# Editing a minibinder against an archaeal CTLH domain-containing protein

The target is a CTLH domain-containing protein from Archaea, and the sequence used here may be a single domain of it.

Target sequence: MVEPGLTHRFPMLRRAIEHQVVQGRFDESLRLVEELFSLAPDDAGLSKLKARFAADLVKRAVQAQKIEAASRIVELFESKVPAAHLGDQERQALKRAKEDLVSL

Its binding site is mostly helical, with a short loop near the N-terminus. The binder is a helical minibinder of 90 residues.

Starting binder sequence: SKMTKKELKELVKKLESLSPEEAVKVLKSLSEEQLKQLFNFTMGNENWSFIDKVFDYFKKHGLYEEAIKNIMKKPSVEEMVKEIRKLLNK

Computed backbone of the complex, before any changes:
Amino acid sequence: MVEPGLTHRFPMLRRAIEHQVVQGRFDESLRLVEELFSLAPDDAGLSKLKARFAADLVKRAVQAQKIEAASRIVELFESKVPAAHLGDQERQALKRAKEDLVSL
Amino acid sequence: SKMTKKELKELVKKLESLSPEEAVKVLKSLSEEQLKQLFNFTMGNENWSFIDKVFDYFKKHGLYEEAIKNIMKKPSVEEMVKEIRKLLNK
Repeated sequence: MVEPGLTHRFPMLRRAIEHQVVQGRFDESLRLVEELFSLAPDDAGLSKLKARFAADLVKRAVQAQKIEAASRIVELFESKVPAAHLGDQERQALKRAKEDLVSL
Repeated sequence: SKMTKKELKELVKKLESLSPEEAVKVLKSLSEEQLKQLFNFTMGNENWSFIDKVFDYFKKHGLYEEAIKNIMKKPSVEEMVKEIRKLLNK
């Protein structure tokens, strides 16, 4: 059971990750990304937010030519976030982001 | 006034040792600029312990859902800090 009081960490981690990604520091952000994906794994609503963020991060990493980081983000997401929590919108966003990664 | 990196480290340690109520009193004594420095410092060092106490305080005072709703949409640390400061002063 995950403590409900840890949900507040999500927006803070997202902002910390964004700060590093804007500076091109994708490799440095991976530890924060893992922590963010590990938050409250039973919360399906949060899983949807994680998926949307993951898709954005992968697209941005690909655009920055950080292919290993993009692959690692996908790997971390799939290992930490239950697929059963995702709806069609989340699945499509991730599929499109992964297609961008493969086309390189 | 701005705090040094050493002052920020010591402040974080102090906040970690305090009860939620005591920690909130200290946070309320900080200027907006000092609070921004503290939040930026803690996010850069992945130290969440005092932040968890702040949100535990919000939970105890019926402010947790309001805090989450308001900060989830804020694009910057600055706007998040302003919202947290408003809630601390309720």

At the start, binder Trp48, Ile51 and Phe55 are among the residues gathered around target Met12. Binder Asp52 pairs with target His8 and Arg9, and binder Tyr64 meets the loop at target Gly5. All structures and changes in binding described here are computed estimates that no experiment has tested.

Each variant edits the parent, meaning the best binder so far, and is compared with it.

## Glu46 to Val

What happens when Glu46, in a binder loop, becomes Val? Computed binding goes up, and this variant becomes the parent. Glu46 only grazes target Leu32, whereas Val46 packs against it, probably because a nonpolar side chain suits leucine better than a carboxylate does. Elsewhere, binder Lys59 and Tyr64 gain hydrogen bonds to the backbone of target Gly5 and His8, respectively.

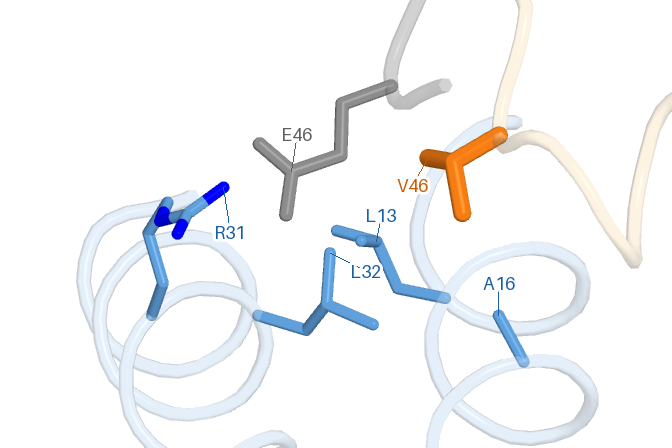
Glu46 to Val, with the old side chain in gray, the new one in orange, and target Leu13, Ala16, Arg31 and Leu32 in blue. Each close-up shows one of several predicted models, with close polar atoms joined by dashes; the description keeps to bonds found in a majority of the models.

## Phe55 to Tyr and Ile71 to Val

How does the binder fare with Phe55 to Tyr in helix 4 and Ile71 to Val in helix 5? Computed binding goes down, so the parent stays. Phe55 touches target His8 and Met12, but Tyr55, with its added hydroxyl, keeps only His8. The shorter Val71 still meets target Pro11, while neighboring binder Met72 loses its contact with target Leu49 and its backbone hydrogen bond to target Arg14. Either edit could be responsible.

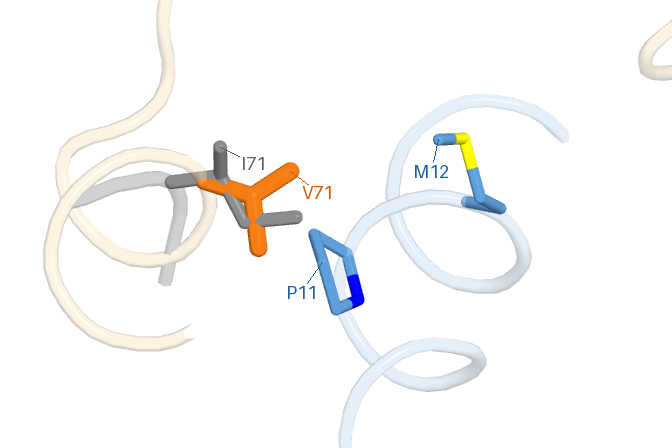
Ile71 to Val, beside target Pro11 and Met12.

## Phe55 to Glu and Tyr64 to Gly

What if Phe55 becomes Glu while Tyr64, in helix 5, becomes Gly? Computed binding goes down sharply. In the parent, Tyr64 rests on target Gly5 and His8 and hydrogen-bonds to His8 and to the backbone of Gly5, Thr7 and His8. Glycine has no side chain for this work, and Glu55 would bring a charge near the nonpolar target Met12. The variant has no reliable bound pose, so these reasons are inferred from the parent.

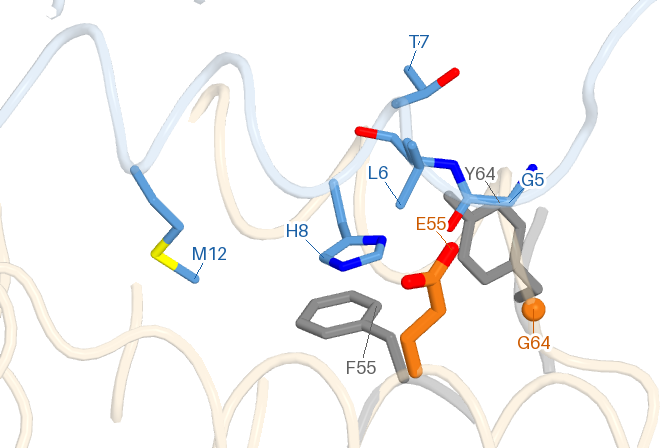
Tyr64 to Gly and Phe55 to Glu, laid onto the parent's pose, with target Gly5, Leu6, Thr7, His8 and Met12.

## Tyr64 to Thr

What does Tyr64 to Thr do alone? It sends computed binding far down, and the binder cannot be placed with confidence. Threonine keeps a hydroxyl but holds it close to the main chain. It probably cannot reach the target backbone as tyrosine does, and it has no ring to lay against target His8.

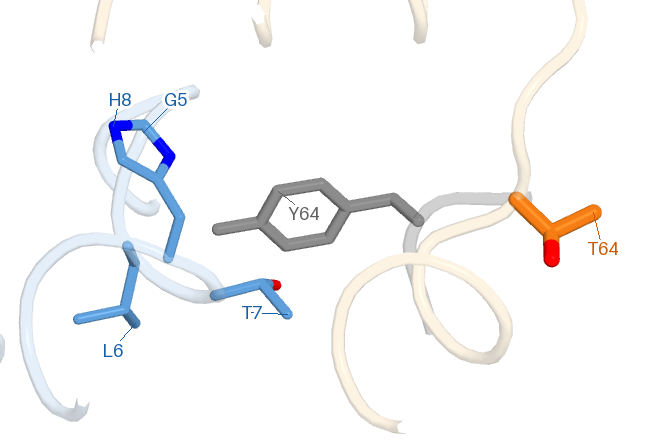
Tyr64 to Thr, with target Gly5, Leu6, Thr7 and His8.

## Tyr64 to Ser

Where does Tyr64 to Ser take the design? Computed binding again goes down steeply, with no dependable pose. Serine lacks threonine's branch, so branching is unlikely to be the whole problem. Both results suggest that the target surface from Gly5 to His8 calls for tyrosine's reach and ring.

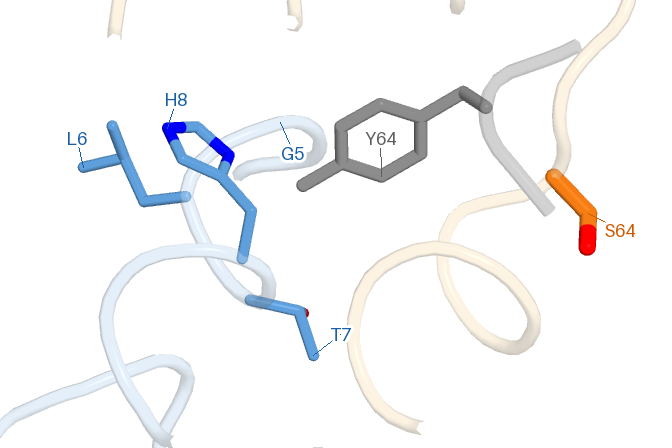
Tyr64 to Ser, laid onto the parent's pose, with target Gly5, Leu6, Thr7 and His8.

## Phe55 to Asn and Tyr64 to Pro

What follows from pairing Phe55 to Asn with Tyr64 to Pro? Computed binding goes down by a wide margin, and the bound arrangement is uncertain. Both edits remove rings that cover target His8, and proline may also disturb binder helix 5. Their effects cannot be separated here.

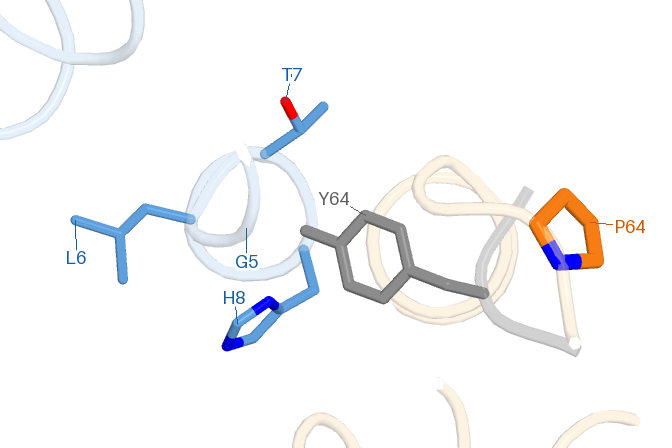
Tyr64 to Pro, laid onto the parent's pose, with target Gly5, Leu6, Thr7 and His8.

## Asp52 to Gln and Ile68 to Leu

How do Asp52 to Gln in helix 4 and Ile68 to Leu in helix 5 act together? They bring computed binding far down and leave no trustworthy pose. Asp52 hydrogen-bonds to target His8 and forms a salt bridge with target Arg9, a charge pairing that neutral glutamine cannot make. Ile68 lies against target Thr7 and His8, where leucine's different branching may alter the fit. Either or both could matter.

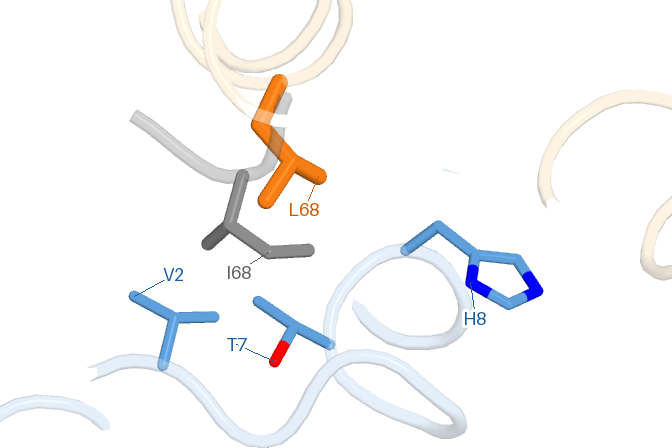
Ile68 to Leu, with target Val2, Thr7 and His8.

## Phe55 to Ser

What is the effect of Phe55 to Ser by itself? Computed binding goes down heavily, even with binder Tyr64 intact. No convincing complex emerges, but a small polar serine seems unlikely to span target His8 and Met12 as the phenyl ring does.

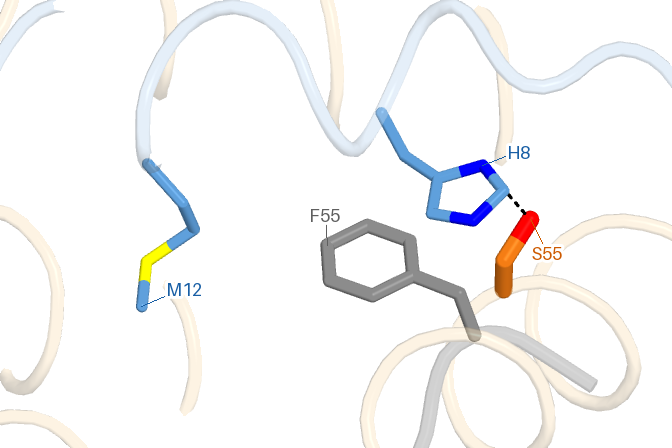
Phe55 to Ser, with target His8 and Met12.

## Lys73 to Asp

What comes of reversing a binder loop charge with Lys73 to Asp? Computed binding goes up, and Asp73 joins Val46 in the parent. Old and new side chains both only brush target Arg14, and binder Met43 loses its packing on target Arg15, so the contacts do not explain the gain. A negative charge near these arginines may help at a distance.

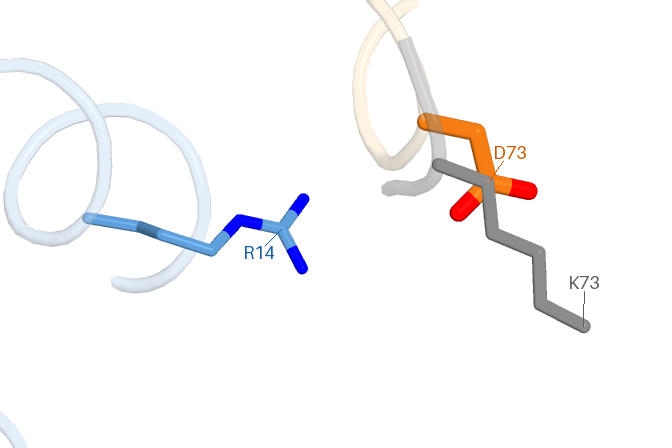
Lys73 to Asp, with target Arg14.

## Gly44 to Ile and Lys74 to Phe

What happens with Gly44 to Ile in helix 3 and Lys74 to Phe in the loop after helix 5? Computed binding goes up, and both edits pass into the parent. Gly44 has no stable contact, while Ile44 supplies a nonpolar side chain that meets target His19. Phe74 only skims target Arg14, as Lys74 does target Arg15.

Target Arg15 also gains a hydrogen bond from binder Asn40 and packing from binder Met43, though it loses binder Met80. The contacts point toward Ile44, but this variant alone cannot assign the credit.

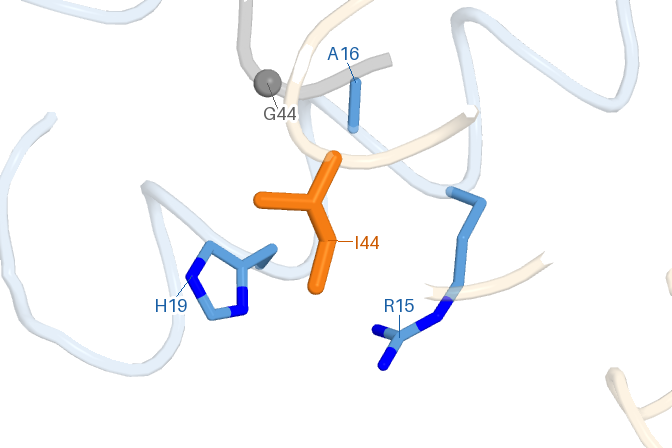
Gly44 to Ile, with target Arg15, Ala16 and His19.

## Phe55 to Asn

How does this parent respond to Phe55 to Asn alone? Its computed binding goes down drastically, and the pose becomes unreliable. Asparagine is larger than serine but still short and polar, which supports the idea that target His8 and Met12 favor a broad nonpolar partner here.

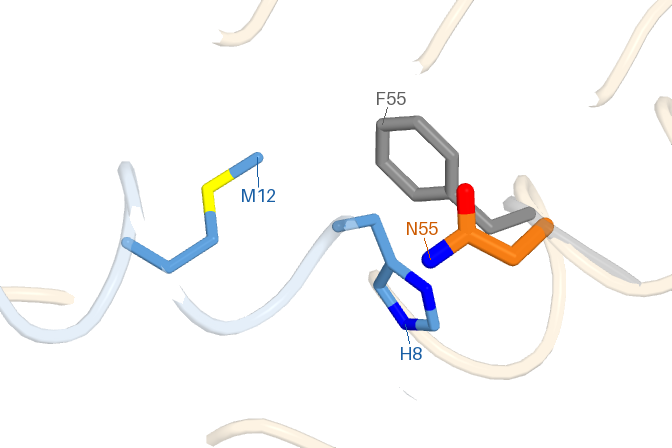
Phe55 to Asn, laid onto the parent's pose, with target His8 and Met12.

## Ile51 to Arg

What if Ile51, in helix 4, becomes Arg? Computed binding goes far down. Arg51 touches target Met12 as Ile51 does, but binder Phe55 no longer does. Hydrogen bonds from binder Asn40 to target Arg15 and from binder Lys59 to target Gly5 also disappear.

New contacts, from binder Met43 to target Ala16 and from the backbone of binder Pro75 to target Arg15, do not compensate. A long, charged side chain probably disrupts the nonpolar cluster around target Met12.

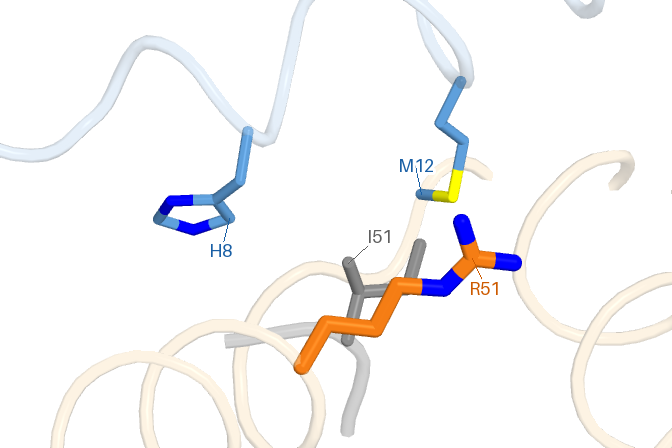
Ile51 to Arg, with target His8 and Met12.

## Phe74 to His and Pro75 to Asp

What do the loop edits Phe74 to His and Pro75 to Asp bring? Computed binding stays about level, and the parent is kept. His74 makes a backbone hydrogen bond to target Arg14, which Phe74 hardly reaches. Asp75 brushes the same arginine, whereas Pro75 has no consistent partner. These changes may be minor, or they may cancel.

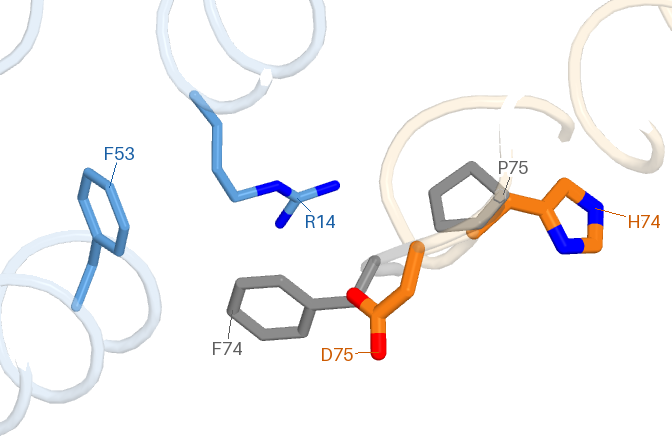
Phe74 to His and Pro75 to Asp, with target Arg14 and Phe53.

## Val46 to Ala and Asp52 to Gln

How does Val46 to Ala combine with Asp52 to Gln? Computed binding goes down a long way, with no credible pose to inspect. Alanine offers less surface to target Leu32, and glutamine gives up the salt bridge to target Arg9. Both variants carrying Gln52 fare badly, which casts suspicion on it, although it is never tested alone.

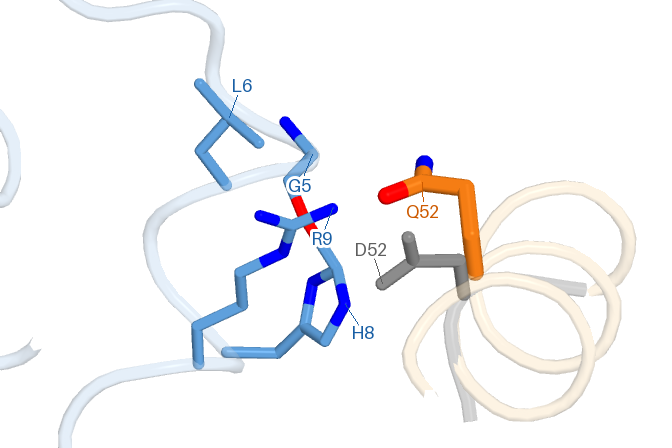
Asp52 to Gln, with target Gly5, Leu6, His8 and Arg9.

## Phe74 to Lys

What happens when Phe74 returns to Lys? Computed binding goes up, making this variant the parent. Lys74 replaces a glancing contact with a backbone hydrogen bond to target Arg14. The His74 variant has that bond without a gain, so lysine may also simply suit this loop better than a ring does.

Only Ile44 now separates this binder from the earlier Asp73 parent, so the predicted gain over that design belongs to Gly44 to Ile.

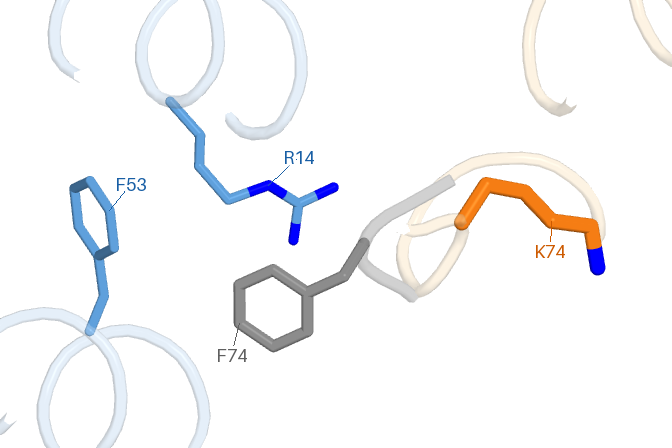
Phe74 to Lys, with target Arg14 and Phe53.

## Ile44 to Leu and Ile68 to Leu

What results from moving a methyl branch at each site with Ile44 to Leu and Ile68 to Leu? Computed binding goes down sharply. In this parent Ile44 lies against target Arg15 and His19, but Leu44 only grazes target Gln20. Leu68 keeps the contacts with target Thr7 and His8.

Binder Asn40 and Met43 let go of target Arg15 and binder Met72 leaves target Phe10, although binder Met80 gains target Met12 and Arg15. Position 44 shows the clearer disruption, but Leu68 may contribute.

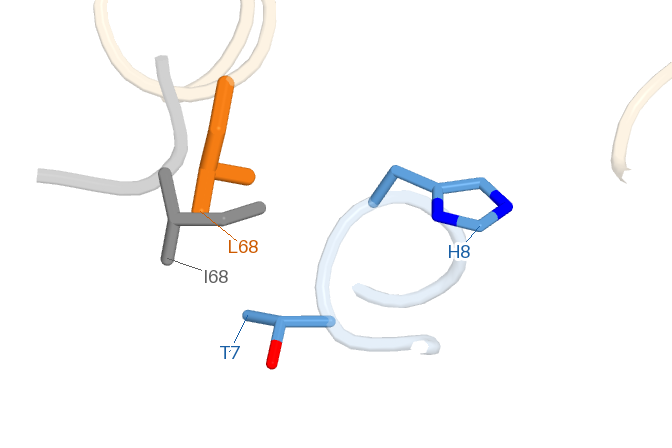
Ile68 to Leu, with target Thr7 and His8.

## Lys59 to His

How does Lys59 to His, in helix 4, turn out? Computed binding goes down greatly, and the parent stands. Lys59 rests on target Gly5 and hydrogen-bonds to its backbone, while His59 makes no lasting contact, probably because it is shorter and less flexible. The pose shifts as well: binder Asn40 and Val77 lose target Arg15, and binder Ile44 loses target His19.

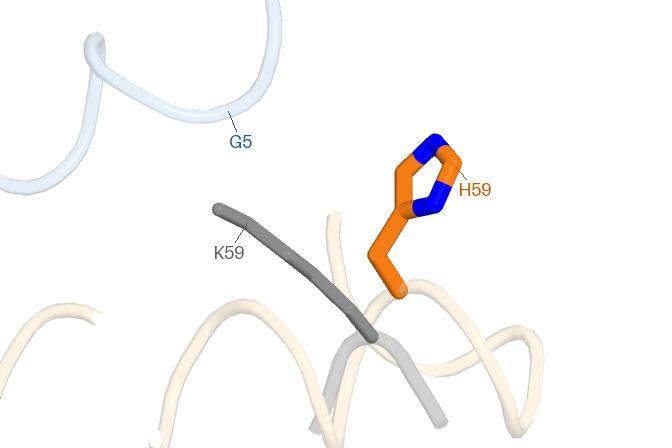
Lys59 to His, with target Gly5.

## Gly44 to Ile, Glu46 to Val and Lys73 to Asp together

The best design overall carries these three edits, with Lys74 as it is at the start. Its computed binding is far above that of the starting binder, and its interface is predicted with confidence.

Final binder sequence: SKMTKKELKELVKKLESLSPEEAVKVLKSLSEEQLKQLFNFTMINVNWSFIDKVFDYFKKHGLYEEAIKNIMDKPSVEEMVKEIRKLLNK

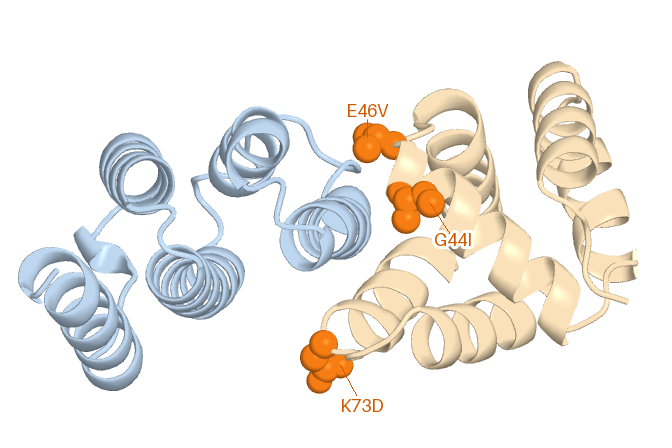
The whole complex, with the target in pale blue, the binder in pale orange, and binder Ile44, Val46 and Asp73 as orange spheres.

## What this target wants from a binder

The predictions favor nonpolar cover for target Met12, supplied by binder Met43, Trp48, Ile51 and Phe55. They also favor long side chains that can hydrogen-bond to the target backbone around Gly5, namely binder Lys59 and Tyr64, with the tyrosine ring against target His8. An acid at binder position 52, facing target Arg9, looks worth keeping, though that evidence comes from paired edits. Binder Ile68, Ile71 and Met72 add packing from target Thr7 to Pro11.

Around this core, computed binding benefits from branched nonpolar side chains: binder Ile44 against target Arg15 and His19, and binder Val46 against target Leu32. In the binder loop near target Arg14, Asp73 followed by Lys74 does best among the combinations tried.

The predictions argue against small polar residues at binder positions 55 and 64, arginine at 51 and histidine at 59. Even conservative swaps call for care, since Tyr55 with Val71 lowers computed binding and Leu44 with Leu68 lowers it greatly.